# Fitting a Minibinder to a Leucine-Rich Helix

Leucine side chains offer a binder an oily surface but no hydrogen bonds, so how can a partner be held against them in one orientation? This site on a Streptomyces response regulator poses that problem with a leucine-rich helix bordered by loops and acidic residues.

Target sequence: MDEKPHPRRSGKSVRVLLAEEQGTSGGLALLLGLEADMTVVAQVAASDAIIDSALVTRPDVALLDCELPGLGGPEAAALLRDEVPDCRVLILTTYARPGALRRAMEAGAAGFLVKDGPVEELADSIRRVLRGETVVDPALAAAAARTEPSPPDVRAARREGSAPG

Starting minibinder, 89 residues: SERRKFVRALRQFLDIAEEVAEEARRKGVLMVEVIREDGPPSLYRVYLKIYERLRRLDEEAHEAFERAFESKGDPSLLEELRRRVDELE

Co-folded model of the target and the binder:
Amino acid sequence: MDEKPHPRRSGKSVRVLLAEEQGTSGGLALLLGLEADMTVVAQVAASDAIIDSALVTRPDVALLDCELPGLGGPEAAALLRDEVPDCRVLILTTYARPGALRRAMEAGAAGFLVKDGPVEELADSIRRVLRGETVVDPALAAAAARTEPSPPDVRAARREGSAPG
Amino acid sequence: SERRKFVRALRQFLDIAEEVAEEARRKGVLMVEVIREDGPPSLYRVYLKIYERLRRLDEEAHEAFERAFESKGDPSLLEELRRRVDELE
């Protein structure tokens, strides 16, 4: 079975869509803009704008902040796979929700990374996924390997005003 | 074009720098300390990349950048820096 590598565009910048919650957020767009081989062609702050923006700008890669309100990262990745199939998807998160990695991979995401990790690793990960690699942050892979981590316990028996033993 | 991309990114960074300057004035600390200690880690990496690229590109812009970011948010130093960045084109 012949695997098709991602077409390389000699001498052309990688076109990046960045979906994150603010315009002055953390320098990701600026850092990527400093890379000679990358251009941020779209920056959206709402998950419901991701698909329309990708259809207009036709990015090579979309970086999706899982914490954007609205559509979750795996759901957005699946829509991008269907609507903009030449766009590779990297999902960024600070916390791996139960099943999020599995759903991201099932949706066709090419990467699943810690949002607050080293930013140089982000640019490298973009290049790797465009070469056909799948990239998962080891910390997130380790977290996903545990059976469902329990989020803060929903305690119906929260102690109110009583001194514990 | 690599120069144009860099200058565009630098201008965007200067928009963020005005917020950093306000924070530096409030806290009585250097602008670079605000970026390094209070900002997201990616922003400090952008600062470092810009510092090194300006040093190679234009001595006067680099000196203005240093003076601004080693100040406690002096608005006149930021104004001078933006003026010199505009001259890079």

Helices 1 and 3 of the binder meet target Leu30, Leu31 and Leu34. Each step alters the best design so far and is judged against it, and only changes that rank better are carried forward. All structures and effects on binding described here are computed predictions, not laboratory measurements.

## The rim of the leucine patch

Step 1 is Lys5Trp, in binder helix 1, where the lysine hydrogen-bonds to the backbone of target Glu35, Ala36 and Met38. The variant ranks worse, and its placement on the target is uncertain. Lysine's flexible amine can probably reach a cluster of carbonyls that a rigid indole cannot.

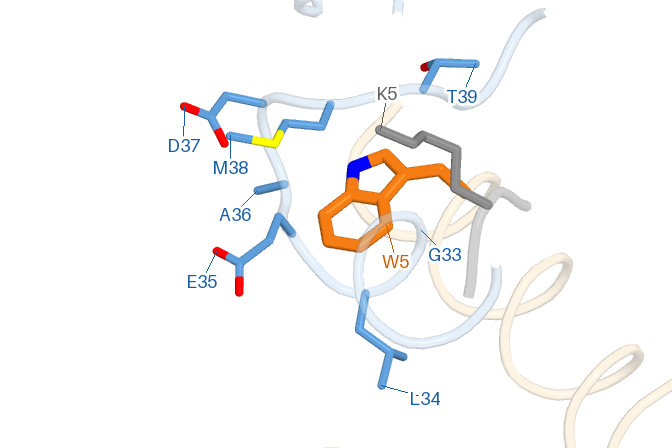
Lys5Trp near target Glu35, Ala36 and Met38, with the old side chain gray, the new one orange and target residues blue. These views use one predicted model apiece and draw its polar contacts as dashes; the text follows the consensus of the predictions, so the two can differ.

Step 2, Ile50Gly, removes a helix 3 side chain that only grazes target Leu34. This ranks worse, with no reliable docked arrangement. So faint a contact hardly explains the loss; glycine may instead destabilize the helix.

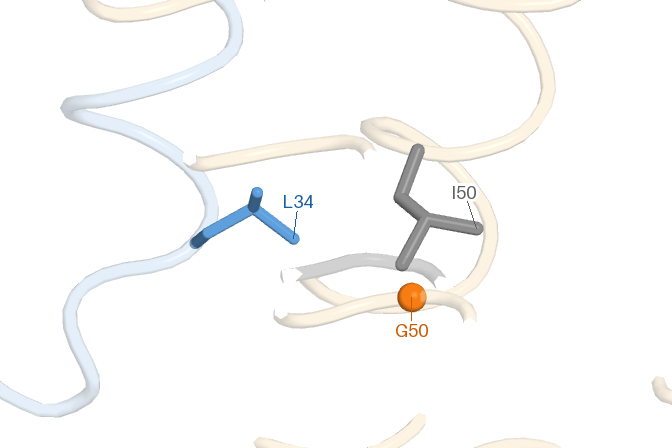
Ile50Gly beside target Leu34, with the variant laid onto the earlier design's pose.

## Along the face of helix 3

Step 3, Arg45Gln, replaces an arginine that lies against target Glu120 and forms a salt bridge with it. The design ranks better, and the change is kept. The glutamine rests on target Leu31 and hydrogen-bonds to the backbone of Val119, while binder Ile16 gains contact with target Ser25. A short amide fastened to backbone may locate the helix more precisely than a long, mobile charge.

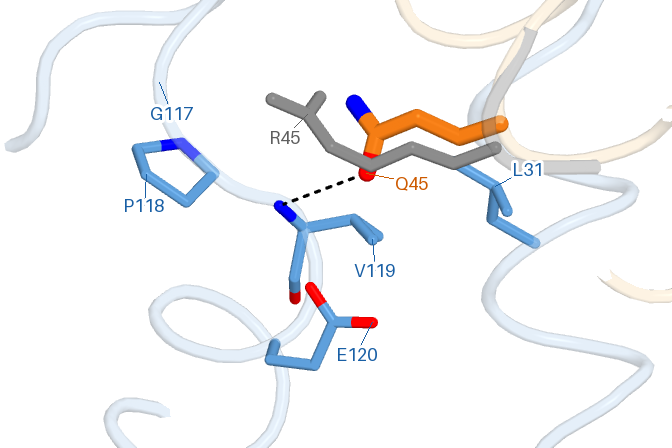
Arg45Gln with target Leu31, Val119 and Glu120.

In step 4, Ser42Gly strips away a small side chain sitting against target Gly27. The result ranks far worse, and no dependable complex emerges. Glycine facing glycine plausibly leaves a gap and loosens this end of helix 3.

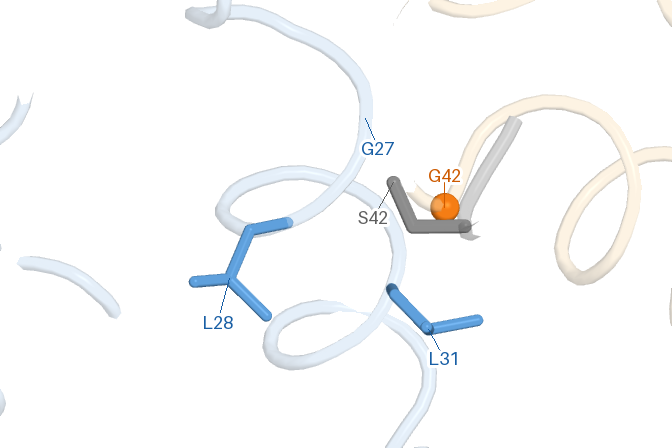
Ser42Gly with target Gly27, Leu28 and Leu31.

Step 5 is Lys49Ala. The lysine lies across target Leu31 and Leu34 and, at this stage, pairs with Glu120. Alanine ranks worse. It scarcely reaches the leucines, the salt bridge disappears, and binder Ala9 and Ile16 lose their contacts too. Lysine appears to do double duty, covering oily surface with its carbon chain while its tip meets an acid.

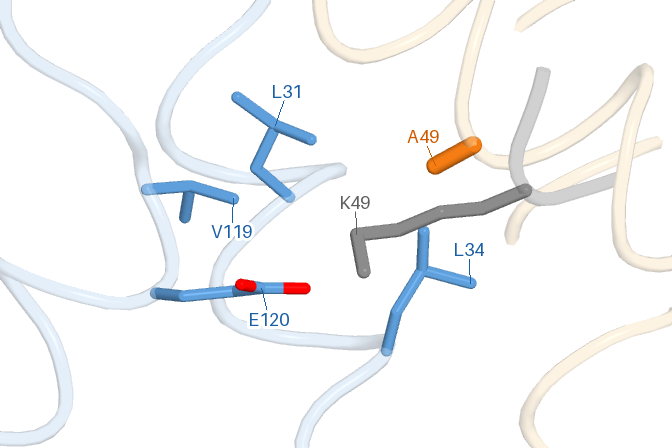
Lys49Ala with target Leu31, Leu34 and Glu120.

## The center, around target Leu30 and Leu34

Step 6 combines Ala9Gly and Val46Ile. The alanine, in helix 1, touches target Leu34; the valine, in helix 3, touches target Gly27, Leu30 and Leu31. The pair ranks far worse and leaves the binder's position unresolved. Glycine might weaken its helix, or isoleucine might crowd the interface, but the effects cannot be separated.

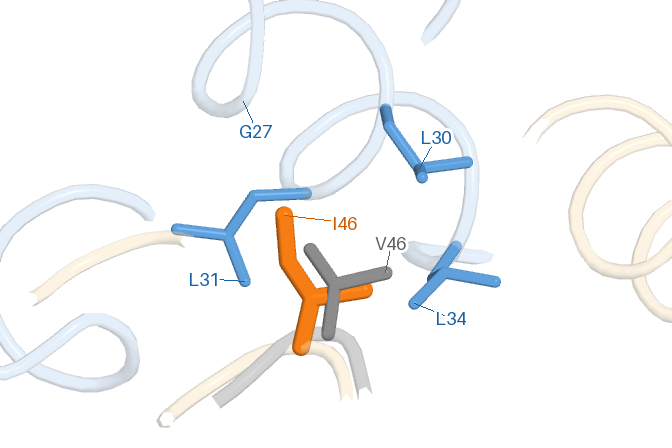
Val46Ile with target Gly27, Leu30, Leu31 and Leu34.

Step 7 combines Ala9Leu, at the same alanine facing target Leu34, with Leu48Gln, at a helix 3 position lacking consistent target contact. Together they rank better, and both are kept. Binder Leu9 spans target Leu30, Gly33 and Leu34, while binder Gln48 remains unengaged. New hydrogen bonds join binder Leu43 and Gln45 to the target backbone at Gly26 and Gly117, respectively. Fuller hydrophobic packing is a plausible reason, although neither change is tested alone.

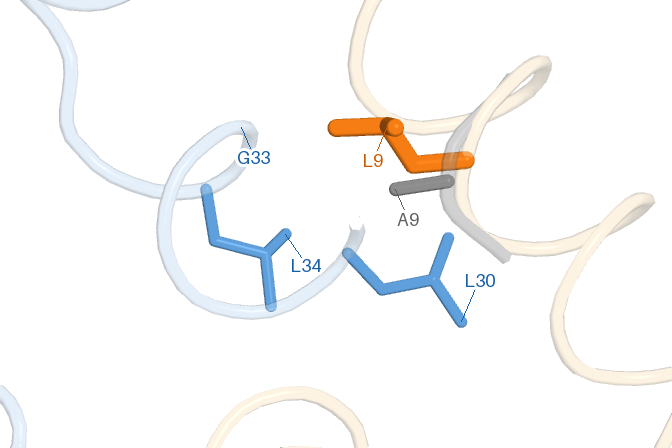
Ala9Leu with target Leu30, Gly33 and Leu34.

Step 8, Leu9Phe, puts a ring where leucine meets target Leu30, Gly33 and Leu34. It ranks far worse, and the binder can no longer be placed with confidence. The space seems to accept a branched side chain but not a larger, flat one.

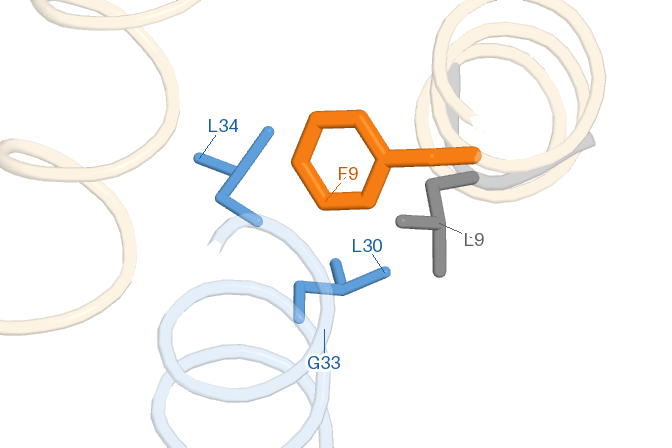
Leu9Phe with target Leu30, Gly33 and Leu34.

Step 9, Ile50Phe, puts a ring where isoleucine just brushes target Leu34. This design ranks better and becomes the best so far. The phenylalanine makes full contact with that leucine, suggesting that its extra reach closes a gap.

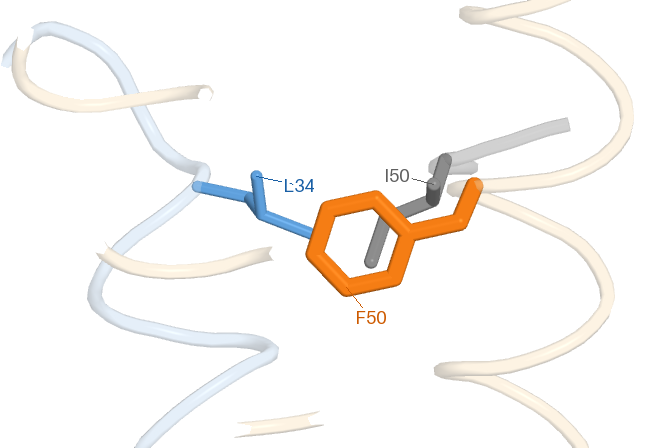
Ile50Phe beside target Leu34.

Step 10, Val46Ala, shortens the side chain facing target Gly27, Leu30 and Leu31. Alanine ranks better and is carried forward. It touches only target Leu31, but binder Phe50 now reaches target Leu30 as well. A smaller residue probably lets its neighbors settle closer, which would also fit crowding by isoleucine in step 6.

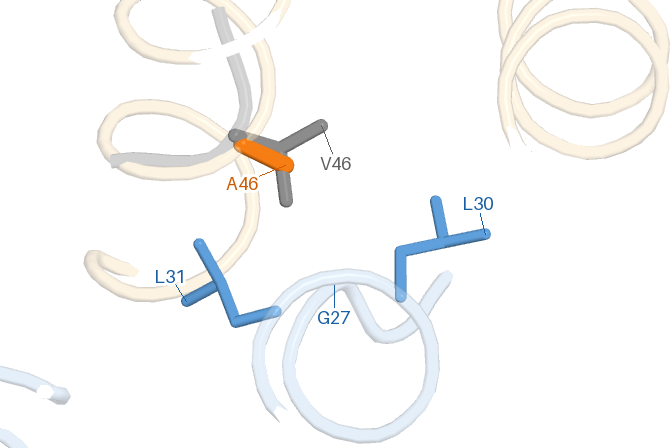
Val46Ala with target Gly27, Leu30 and Leu31.

## The polar side chains of helix 3

Step 11 pairs Gln45Leu with Lys49Asn. The glutamine contacts target Leu31 and bonds to the backbone of Gly117 and Val119; the lysine covers target Leu34 and pairs with Glu120. The combination ranks far worse. Each new residue keeps its leucine contact, but the hydrogen bonds and salt bridge vanish, and target Leu30 trades binder Gln12 for Ala46. The missing polar links are the likely cause, though this step cannot apportion the loss.

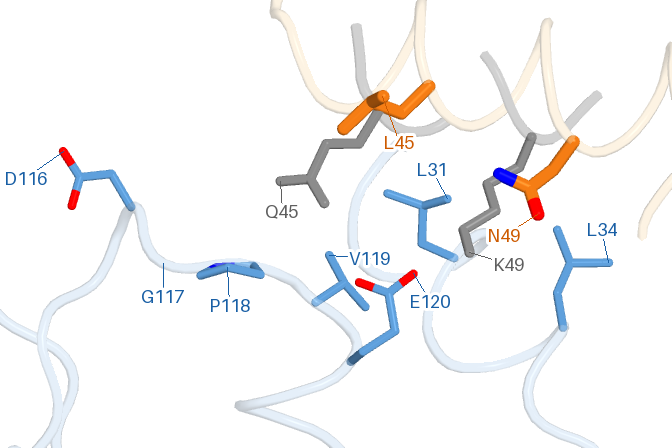
Gln45Leu and Lys49Asn with target Leu31, Leu34, Gly117, Val119 and Glu120.

In step 12, Arg53Trp replaces an arginine that leans on target Leu34 and hydrogen-bonds to its backbone. Tryptophan ranks worse and finds no lasting contact with the target. Its stiff ring presumably cannot reproduce arginine's reach and bonding geometry.

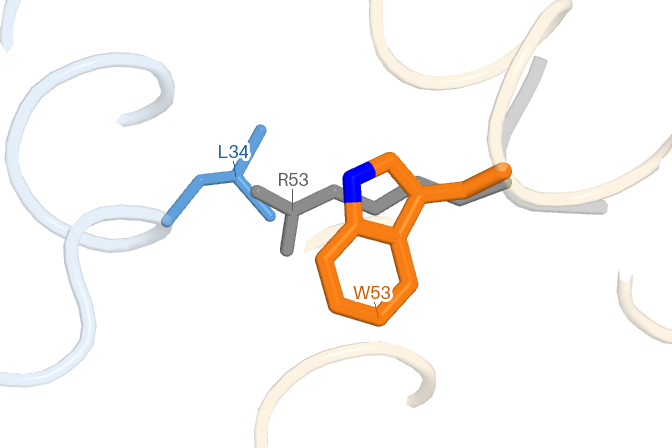
Arg53Trp beside target Leu34.

Step 13 joins Gln45His, at the glutamine bonded to target Gly117 and Val119, with Phe50Leu, at the ring covering target Leu30 and Leu34. The variant ranks worse. Histidine retains only target Leu31, and the new leucine only target Leu34. Binder Ala46 gains target Leu30, but binder Gln12, Pro41 and Ser42 lose target Leu30, Asp116 and Leu28, respectively. Either change could be responsible.

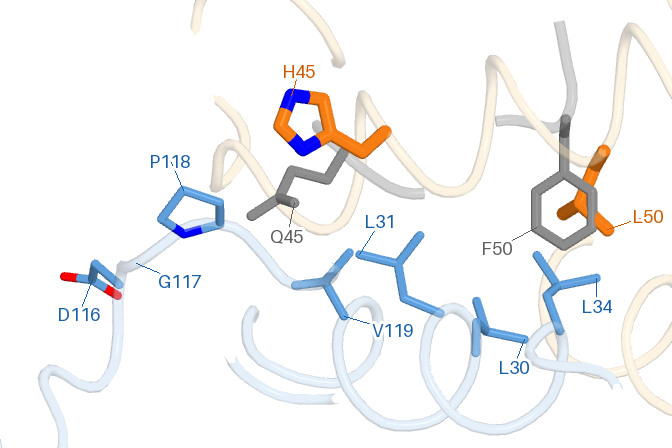
Gln45His and Phe50Leu with target Leu30, Leu31, Leu34, Gly117 and Val119.

Step 14 makes Gln45Leu alone, again replacing the amide that links to target Gly117 and Val119. It ranks worse. Contact with target Leu31 survives and binder Ala46 gains target Leu30, but the hydrogen bonds go, as do the contacts of binder Gln12 and Pro41. Oily contact apparently cannot substitute for the amide. The steeper fall in step 11 suggests that Lys49Asn adds a cost of its own there.

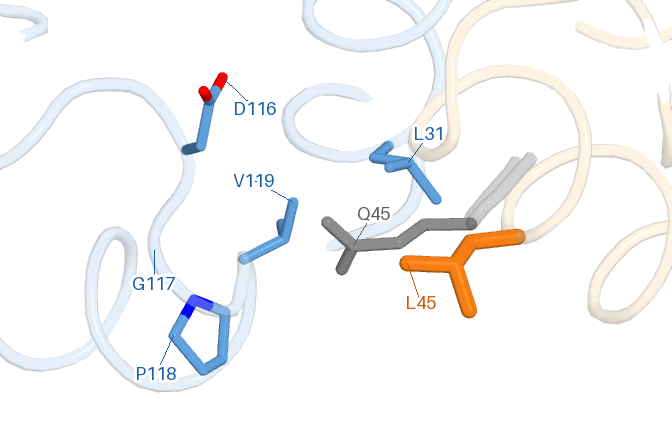
Gln45Leu with target Leu31, Asp116, Gly117 and Val119.

## The edge at target Gly26 and Gly27

Step 15, Ile16Leu, reshapes a helix 1 residue that now only skims target Ser25, Gly26 and Leu30. The design ranks about the same, so isoleucine stays. Leucine does settle against target Gly26, but this peripheral contact seems to add little.

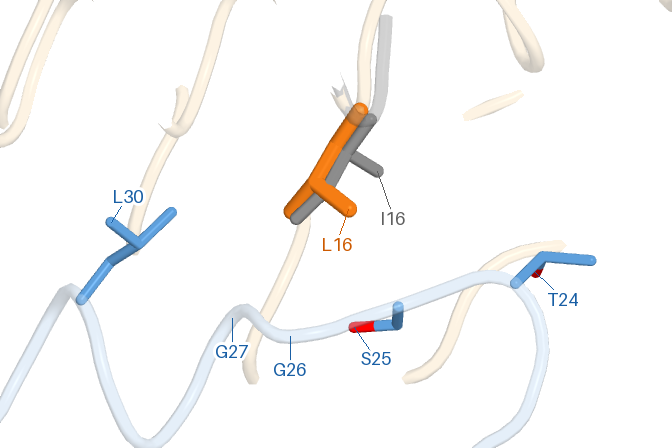
Ile16Leu with target Ser25, Gly26 and Leu30.

Step 16 is Ser42Pro. By now the serine touches target Gly27 and Leu28 and hydrogen-bonds to the Gly27 backbone. The ranking is essentially unchanged, and serine is retained. Proline keeps the packing without the bond; binder Leu43 gains target Gly27, while binder Phe50 loses target Leu30. Proline is often tolerated near the start of a helix, and the contrast with glycine suggests that modest bulk or backbone restraint matters more here than the hydrogen bond.

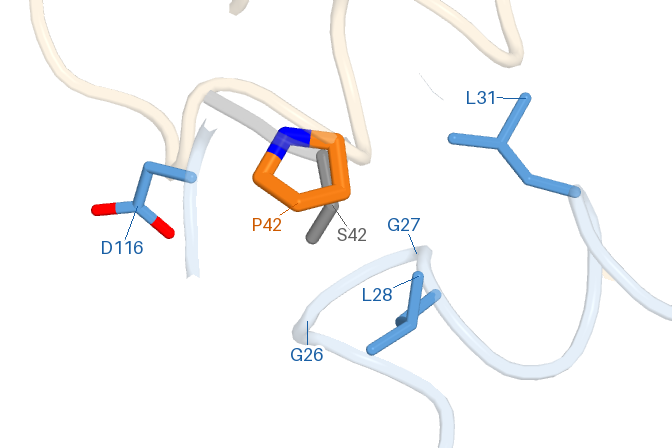
Ser42Pro with target Gly26, Gly27 and Leu28.

## The whole interface

The best design overall comes from step 10 and carries Ala9Leu, Arg45Gln, Val46Ala, Leu48Gln and Ile50Phe. It ranks far better than the starting design, and its interface is predicted with confidence.

Final sequence: SERRKFVRLLRQFLDIAEEVAEEARRKGVLMVEVIREDGPPSLYQAYQKFYERLRRLDEEAHEAFERAFESKGDPSLLEELRRRVDELE

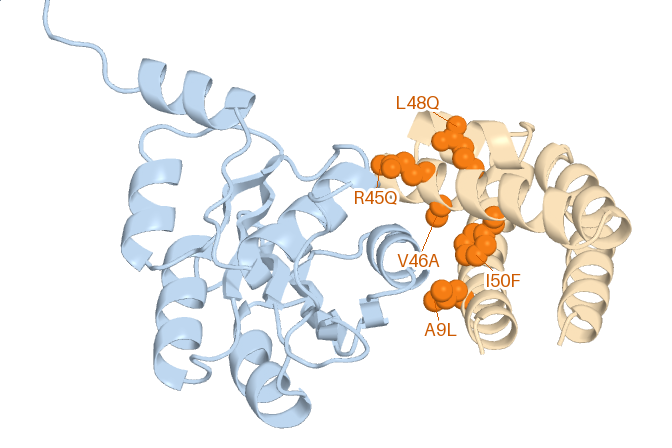
The final complex, with the target pale blue, the binder pale orange and side chains that differ from the start as orange spheres.

The predictions favor a hydrophobic center sized position by position. Over target Leu30, Leu31 and Leu34, that means a medium aliphatic residue at binder position 9, a small one at 46 and an aromatic ring at 50. Binder Phe6, Gln12, Phe13 and Pro41 also contact the target, though no step changes them.

Around this center, the predictions favor polar side chains that reach the target's backbone: binder Lys5 to target Gly33, Glu35 and Met38, binder Gln45 to target Gly117 and Val119, and binder Arg53 to target Leu34. Binder Lys49 supplies both packing and a charge partner for target Glu120, while binder position 42 accepts serine or proline.

For predicted binding, the choices to avoid are glycine at binder positions 42 and 50, phenylalanine at 9, tryptophan at 5 and 53, leucine at 45 and a shortened side chain at 49.